# Designing a minibinder for a Rieske domain-containing protein

The target is a Rieske domain-containing protein from Prolixibacteraceae, or possibly one domain of it.

Target sequence: MQKKNINRKSGYSGMKYLFFIALTFLMYSSCDEIDSEIPDVPVRIELNLNSPLYNDLTFPGNTMLLKNAGFGGIIVTCLTEGEHFAYDAACTHEILPSCQVEPTGLIGTCSCCSSEFQLFYSATPVKGPAAAPLKQYNISLVGNTLKIYN

Starting binder: SEKEEIEKLYEKFKKEIEELNKKYPKTKSGNRIVAEISLEEYKGRPALLFAIEVYRKGEKEPKLKEPLMTSSKKEIIERTFEAFVVYFKQIAEQ

Predicted starting complex, target first:
């Protein structure tokens, strides 16, 4: 399993008594966040699986991209009967809404860096450069309605 | 026909799975691992079911059984098989 490290920094302005804080912060500075999370945006989506638009999500092995949901789109997977997963389509190597992972069956491919992700369970990368799994949303099936939320 | 395409893919992938099983008969931790394929029908459509089973030493029931079923579209089946092989190898490395 390969982990991808992405740096994200925020500066600290000078403060009195920084010596004690600096000692603890030096430990944290050496552990700068290398992986960054895909930004949280509000997600509350309901898909009617009886609709011709979404009926494919009743068939195992099918995936669907909701291009205008979440941060970079939302991928919905039907893995087995009644078992669904939802992910943000933003690639974890280049975290931009324009770097959209495009699903074909149970493999998603980043349009920017060509990283590949398995689109089930935690959606771990299977081909780099991405090293972190896709951001995952809550998903539940109630009757014939898939509910996707955070 | 769609059925004929799926049957050809079944025979192709069956051979590839046989080679996969020869190469990886056990996980790194020593459990027996088996890749399987079957030709199925789901809601009136032909489908392929791929499965990974992992067995502890001497046990008849698998500690892990991971099915991946796929639709009847050729491109989707091919990409699903690719995902299956990668996932199988990841499990085999455990």
């Amino acid at each position: 399993m390969q982990k991808k490290n992405i740096n994200r920094k925020s500066g600290y302005s000078g403060m009195k008594y920084l010596f004690f804080i600096a000692l603890t912060f030096l430990m944290y500075s050496s552990c700068d966040e290398i992986d960054s999370e895909i930004p949280d945006v509000p997600v509350r989506i309901e898909l009617n699986l009886n609709s011709p638009l979404y009926n494919d999500l009743t068939f195992p092995g099918n995936t669907m991209l909701l291009k205008n949901a979440g941060f970079g789109g939302i991928i919905v997977t039907c893995l087995t009967e009644g078992e669904h997963f939802a992910y943000d389509a933003a690639c974890t190597h280049e975290i931009l809404p324009s770097c959209q992972v495009e699903p074909t069956g149970l493999i998603g491919t980043c349009s920017c860096c060509s990283s590949e992700f398995q689109l089930f369970y935690s959606a771990t990368p299977v081909k780099g450069p991405a090293a972190a799994p896709l951001k995952q949303y809550n998903i539940s099936l109630v009757g014939n309605t898939l509910k996707i939320y955070n | 026909s769609e059925k004929e395409e799926i049957e050809k893919l079944y025979e192709k992938f069956k051979k590839e799975i046989e080679e996969l099983n020869k190469k990886y008969p056990k996980t790194k931790s020593g459990n027996r691992i088996v890749a399987e394929i079957s030709l199925e029908e789901y809601k009136g459509r032909p489908a392929l079911l791929f499965a990974i089973e992992v067995y502890r030493k001497g046990e008849k029931e698998p500690k892990l059984k991971e099915p991946l079923m796929t639709s009847s579209k050729k491109e989707i089946i091919e990409r699903t098989f690719e995902a299956f092989v990668v996932y199988f190898k990841q499990i085999a490395e455990q």

All structures and binding effects here are predicted by computation, not measured.

## Candidate 1

Q: Binder Lys43 hydrogen-bonds to target Thr58 and rests against Phe59, while binder Val86 touches target Val126. Do p.Lys43Arg and p.Val86Phe damage the interface?

A: No, they likely benefit binding, and both carry forward. Each keeps its partners, the binder shifts, and its Thr80 gains a hydrogen bond to the target's Leu106 backbone. The larger side chains may fit better, though neither can be credited alone.

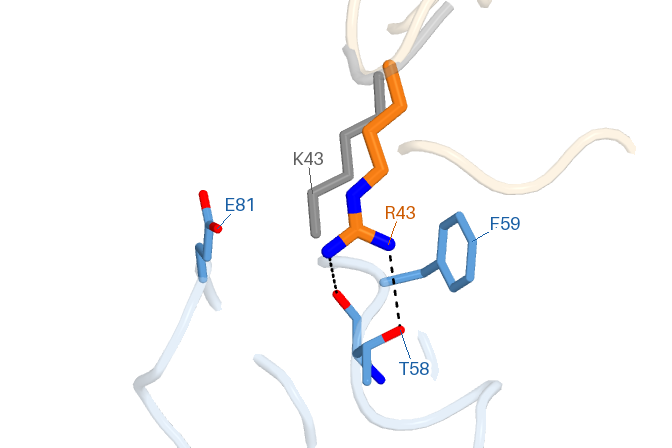
Binder p.Lys43Arg (old side chain gray, new orange) beside target Thr58, Phe59 and Glu81 (blue), with the old binder overlaid on the new pose. These views use one predicted model apiece and draw its polar contacts as dashes; only those that persist from model to model count as bonds in the text.

## Candidate 2

Q: Binder Gln90, on helix 2, only grazes target Gln118 and Thr124. Does p.Gln90Lys compromise binding?

A: Yes, predicted binding weakens, so glutamine stays. Lysine grazes the same two residues, leaving the loss unexplained by contacts.

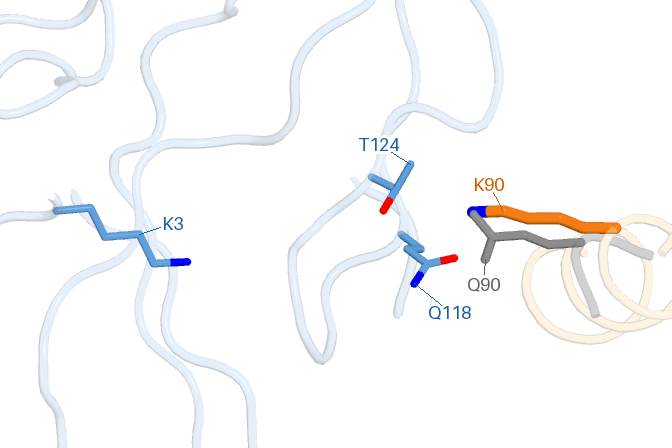
Binder p.Gln90Lys near target Gln118 and Thr124.

## Candidate 3

Q: Binder Ile76, on helix 2, scarcely reaches target Gly61, Thr104 and Gly105. How would binding shift with p.Ile76His?

A: It would probably strengthen, making this the best design so far. The pose adjusts and histidine settles against target Thr104 and Gly105. A flat ring plausibly suits the exposed backbone around a glycine.

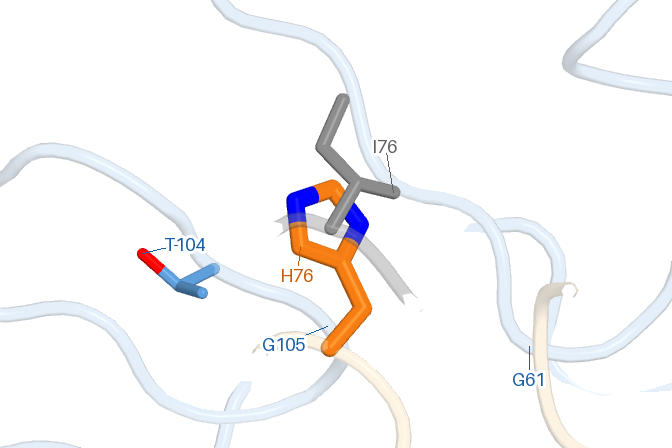
Binder p.Ile76His with target Gly61, Thr104 and Gly105.

## Candidate 4

Q: Binder His76 lies against target Thr104 and Gly105, while binder Glu36, on strand 1, makes no lasting contact. Could p.Glu36Val with p.His76Arg give a tighter hold?

A: No, the predicted hold is looser, and both are dropped. Valine finds no partner. In a shifted pose, arginine keeps target Gly105 and hydrogen-bonds to Asn62, perhaps a poor exchange for the packing against Thr104.

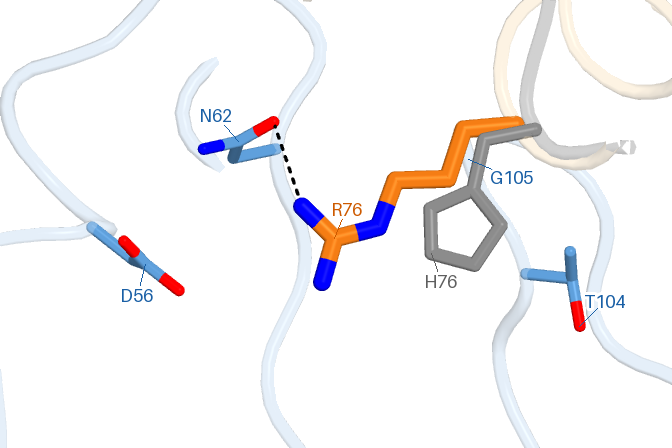
Binder p.His76Arg among target Asp56, Asn62, Thr104 and Gly105.

## Candidate 5

Q: Binder Thr80, on helix 2, touches target Leu106 and hydrogen-bonds to its backbone. Does p.Thr80Ile damage the interface?

A: Yes, binding likely suffers badly, so threonine stays. No reliable pose emerges. Isoleucine is bulkier and has no hydroxyl, so it may crowd the target's backbone while denying it a hydrogen bond.

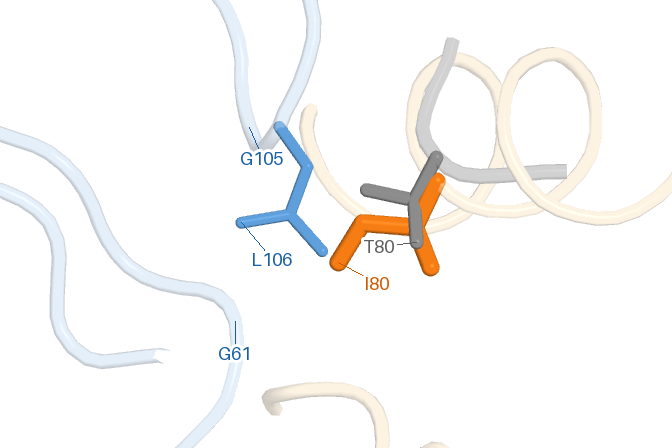
Binder p.Thr80Ile with target Gly61, Gly105 and Leu106.

## Candidate 6

Q: The binder's loop residue Arg43 now engages target Thr58, Phe59 and, through a salt bridge, Glu81. Binder Glu66, on strand 3, brushes target Thr80 and Tyr121. Do p.Arg43Lys and p.Glu66Gln compromise binding?

A: Yes, modelled binding is compromised, and neither is kept. Lysine only skims target Thr58, and glutamine has no stable contact. Losing arginine's broad, hydrogen-bonding tip is a plausible cause, though the pair is tested together.

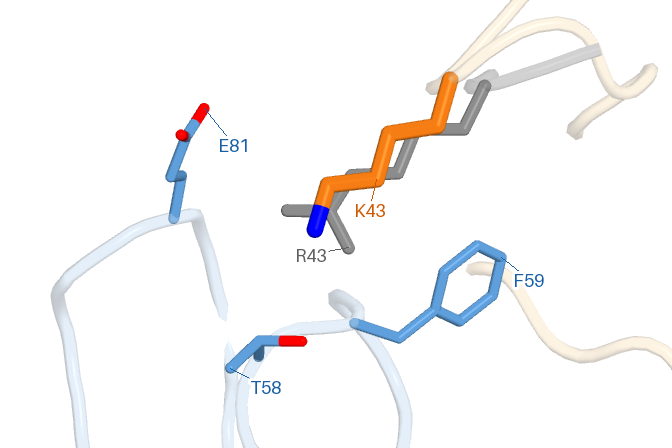
Binder p.Arg43Lys beside target Thr58, Phe59 and Glu81.

## Candidate 7

Q: Binder Leu64, on strand 3, has no regular partner, while binder Glu75, on helix 2, leans on target Thr104. How would binding shift with p.Leu64Lys and p.Glu75Asp?

A: It would probably change little, and the best design so far stands. Lysine finds no partner either, and the shorter aspartate hardly reaches target Thr104, suggesting that this contact is dispensable.

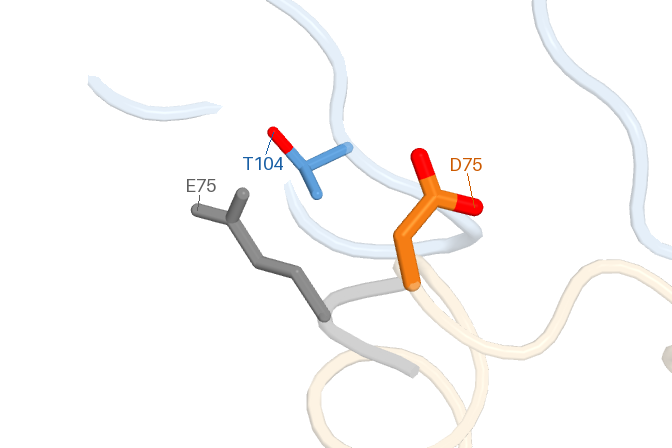
Binder p.Glu75Asp next to target Thr104.

## Candidate 8

Q: Binder Gln90 now hydrogen-bonds to target Gln118, while binder Glu40, on strand 1, makes no lasting contact. Could p.Glu40Asp with p.Gln90Phe tighten the hold?

A: No, a looser hold is expected, and both are discarded. Neither new residue engages the target steadily. Phenylalanine cannot replace the amide's hydrogen bond, which may account for the loss.

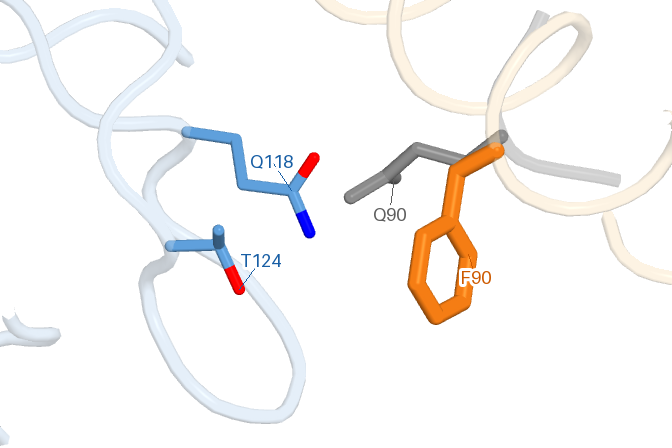
Binder p.Gln90Phe near target Gln118 and Thr124.

## Candidate 9

Q: Binder Phe86, on helix 2, rests on target Val126, while binder Glu61, on strand 3, has no stable partner. Do p.Glu61Asp and p.Phe86Ile harm the interface?

A: Yes, binding likely suffers, so neither carries forward. Aspartate remains unengaged and isoleucine still meets target Val126, while binder Met69 gains a backbone hydrogen bond with target Gly61. These contacts do not explain the decline, though a ring may cover more surface.

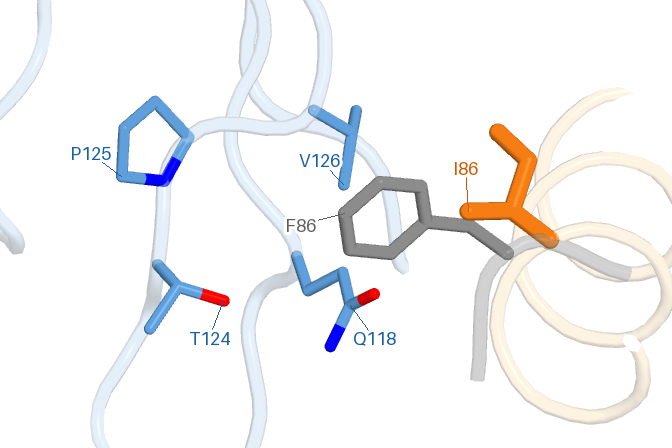
Binder p.Phe86Ile with target Gln118, Thr124, Pro125 and Val126.

## Candidate 10

Q: On helix 2, binder His76 meets target Thr104 and Gly105, and binder Ala83 nestles against target Leu106 and Ile107. Do p.His76Ala and p.Ala83Tyr compromise binding?

A: Yes, predicted binding falls sharply, and both are rejected. The new alanine barely reaches histidine's partners. Tyrosine touches target Ile107, Phe120 and Val126 and hydrogen-bonds to Gln118, but the binder moves and its Tyr87 loses target Phe120 and Tyr121. The added bulk may displace the helix, and removing histidine may also cost.

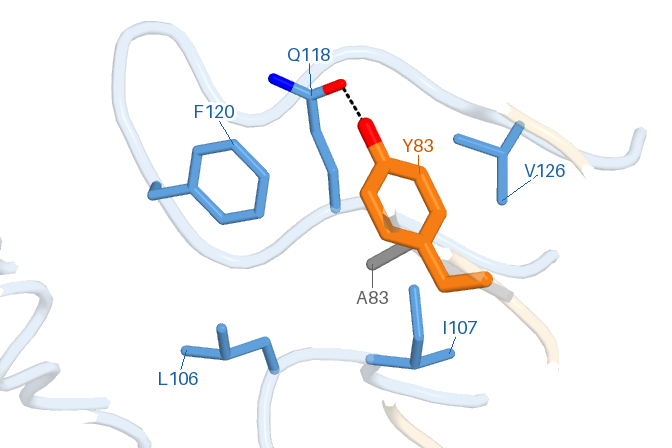
Binder p.Ala83Tyr among target Leu106, Ile107, Gln118, Phe120 and Val126.

## Candidate 11

Q: Binder Leu64 still lacks a steady partner, and binder Glu75 touches target Thr104. How would binding respond to p.Leu64Pro and p.Glu75Gly?

A: It would probably stay similar, and neither is adopted. Proline is unengaged and glycine only grazes target Thr104. Two gains may compensate: binder Lys73 forms a salt bridge with target Asp56, and binder His76 hydrogen-bonds to the target's Gly105 backbone.

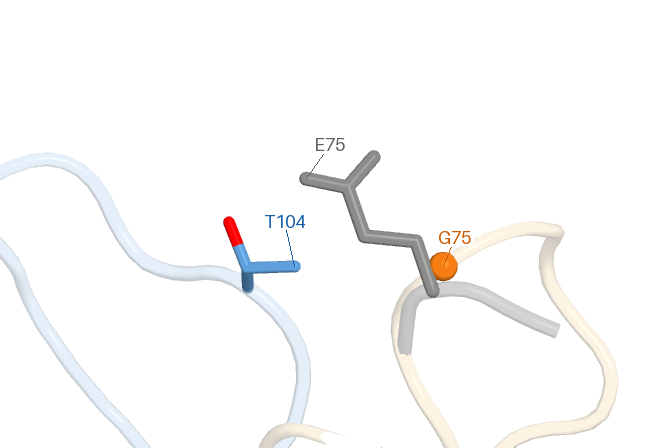
Binder p.Glu75Gly next to target Thr104.

## Candidate 12

Q: Binder Glu66 brushes target Thr80 and Tyr121. Binder Arg79, on helix 2, lies against target Thr104 and Ile107, hydrogen-bonds to Thr109 and forms a salt bridge with Glu116. Could p.Glu66Leu with p.Arg79Lys give a tighter hold?

A: Yes, a tighter hold is predicted, and both join the best design so far. Leucine meets target Pro60, and lysine keeps all of arginine's partners except Thr109. As the pose shifts, binder Leu64, Pro67 and Glu82 reach target Leu79, Pro60 and Ile107, respectively. Broader nonpolar packing may explain the gain, though neither substitution is tested alone.

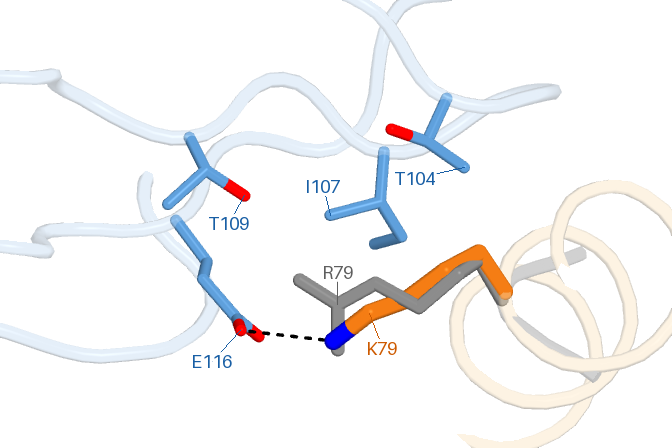
Binder p.Arg79Lys with target Thr104, Ile107, Thr109 and Glu116.

## Candidate 13

Q: Binder Leu64 now touches target Leu79, and binder His76 rests on target Thr104 and Gly105. Do p.Leu64Glu and p.His76Asn damage the interface?

A: Yes, binding likely suffers, and both are dropped. Asparagine keeps histidine's partners and hydrogen-bonds to the target's Gly105 backbone. However, glutamate loses target Leu79, and binder Leu66 and Pro67 slip off target Pro60. A charge may be unwelcome on this nonpolar patch.

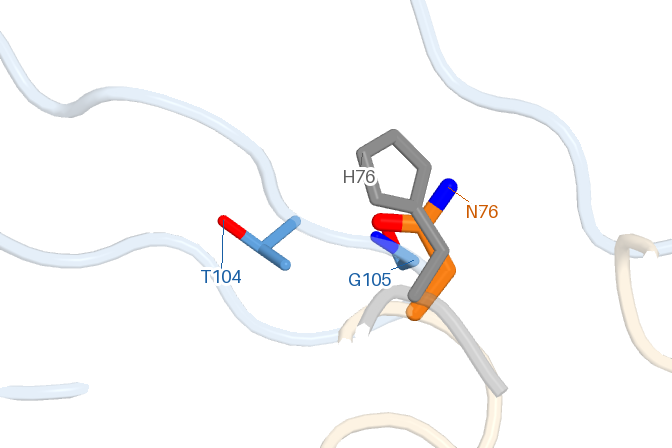
Binder p.His76Asn beside target Thr104 and Gly105.

## Candidate 14

Q: Binder Arg43 engages target Thr58, Phe59 and Glu81, while binder Phe86 covers target Gln118 and Val126. Do p.Arg43Lys and p.Phe86Ile compromise binding?

A: Yes, computed binding is much weaker, so neither stays. Lysine retains only target Phe59, isoleucine retains only Val126, and the binder's strand 3 loses packing as the pose moves. Weakening two separate anchors probably compounds the damage.

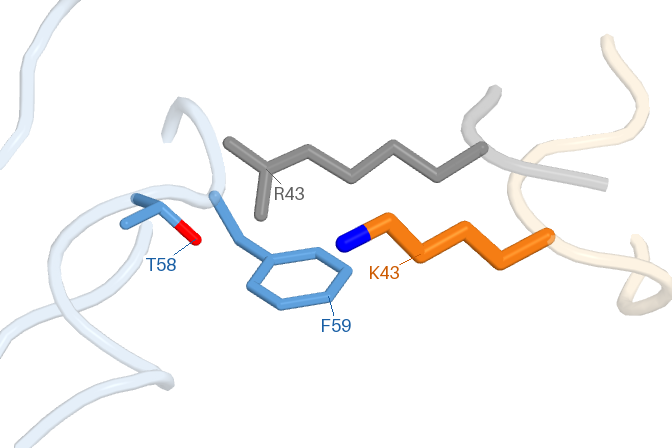
Binder p.Arg43Lys near target Thr58 and Phe59, with the old binder overlaid on the new pose.

## Candidate 15

Q: Binder Lys79 lies along target Thr104 and Ile107 and pairs with Glu116, while binder Gln90 hydrogen-bonds to target Gln118. How would binding shift with p.Lys79Val and p.Gln90Lys?

A: It would likely weaken greatly, and both are rejected. There is no trustworthy pose to inspect. Valine cannot form a salt bridge, which may add to the penalty already predicted for p.Gln90Lys alone.

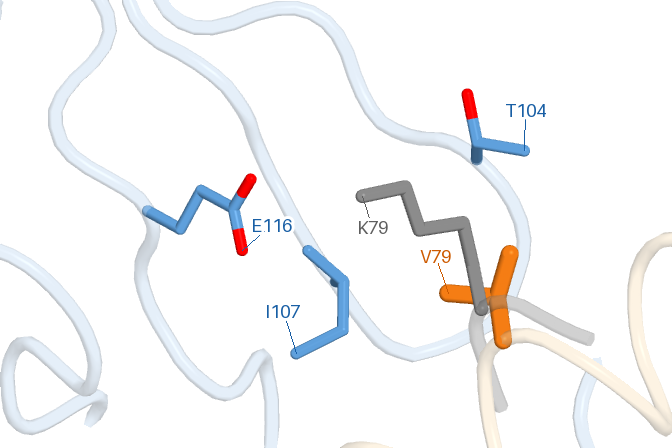
Binder p.Lys79Val with target Thr104, Ile107 and Glu116.

## Candidate 16

Q: The binder's loop residue Ser72 skims target Asn62, and binder Phe86 covers target Gln118 and Val126. Could p.Ser72Leu with p.Phe86Glu tighten the hold?

A: No, the modelled hold is far looser, and neither is kept. Leucine finds no partner, glutamate keeps only target Val126, and the shifted binder's Tyr42 and Arg43 lose target Glu81. A carboxylate is probably a poor match for valine's nonpolar surface.

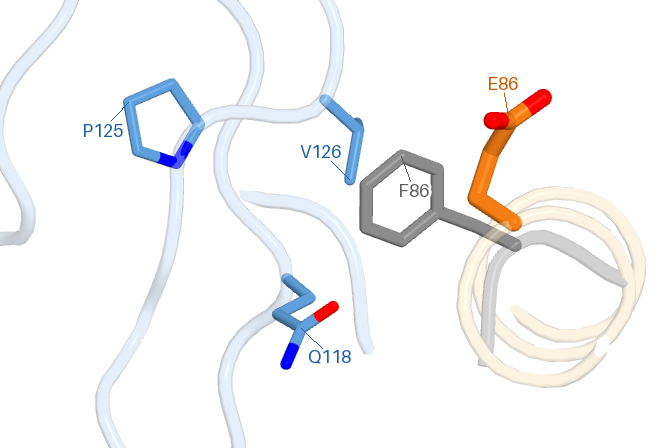
Binder p.Phe86Glu near target Gln118, Pro125 and Val126.

## Candidate 17

Q: Binder Leu68, on strand 3, lightly touches target Pro60 and Gly61. Does p.Leu68Trp harm the interface?

A: Yes, binding likely suffers, so leucine stays. Tryptophan merely grazes target Leu79, while binder Leu66 and Glu82 lose target Pro60 and Ile107, respectively. The large ring seems to move the binder without adding useful packing of its own.

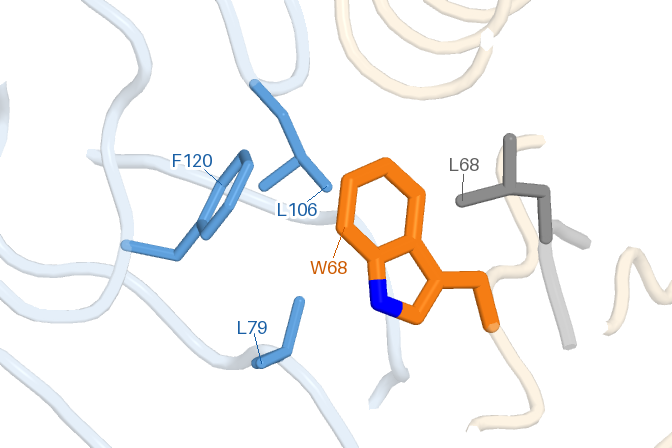
Binder p.Leu68Trp among target Leu79, Leu106 and Phe120, with the old binder overlaid on the new pose.

## Candidate 18

Q: Binder Lys63, on strand 3, brushes target Tyr121, and binder Lys79 engages target Thr104, Ile107 and Glu116. Do p.Lys63Trp and p.Lys79Val compromise binding?

A: Yes, predicted binding is severely compromised, and both are discarded. No dependable pose emerges. Both candidates containing p.Lys79Val end this way, which points to the lost reach and charge without isolating them.

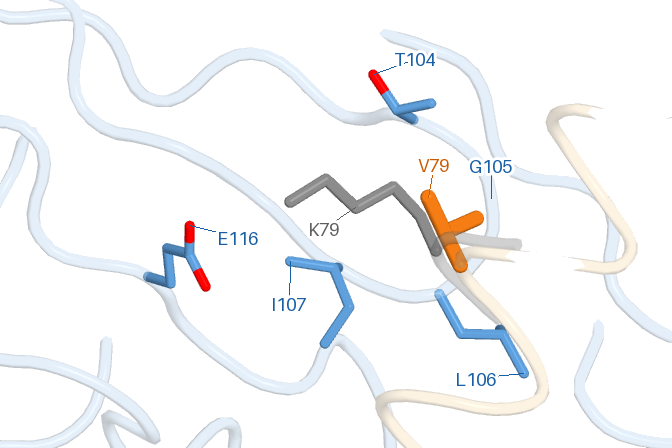
Binder p.Lys79Val with target Thr104, Gly105, Leu106, Ile107 and Glu116.

## What this target wants from a binder

The overall best is candidate 12, predicted to bind far better than the starting design. It carries p.Lys43Arg, p.Glu66Leu, p.Ile76His, p.Arg79Lys and p.Val86Phe.

Final binder: SEKEEIEKLYEKFKKEIEELNKKYPKTKSGNRIVAEISLEEYRGRPALLFAIEVYRKGEKEPKLKLPLMTSSKKEHIEKTFEAFVFYFKQIAEQ

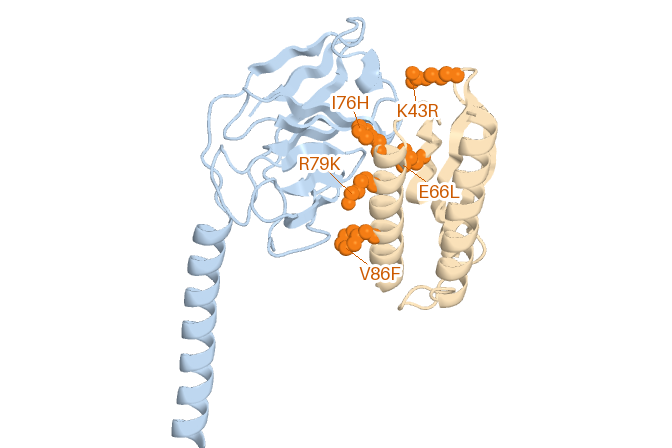
The final complex, with the target pale blue, the binder pale orange and the substituted side chains as orange spheres.

Along the binder's helix 2, the predictions favor histidine at 76 against target Thr104 and Gly105, a long positive side chain at 79 for target Glu116, and threonine at 80 for the target's Leu106 backbone. Further along, they favor a small residue at 83, an aromatic ring at 86 over target Val126, and glutamine at 90 beside target Gln118. Binder Tyr87, never varied, rests on target Phe120 and Tyr121.

Elsewhere, they favor arginine at binder position 43 for target Thr58, Phe59 and Glu81, and leucines at binder positions 64 and 66 for target Leu79 and Pro60. Binder position 75 appears tolerant.

The predictions argue against isoleucine at binder position 80, tryptophan at 68 and lysine at 90. With less certainty, because the substitutions come in pairs, they also discourage valine at 79, bulk at 83, and isoleucine or glutamate at 86.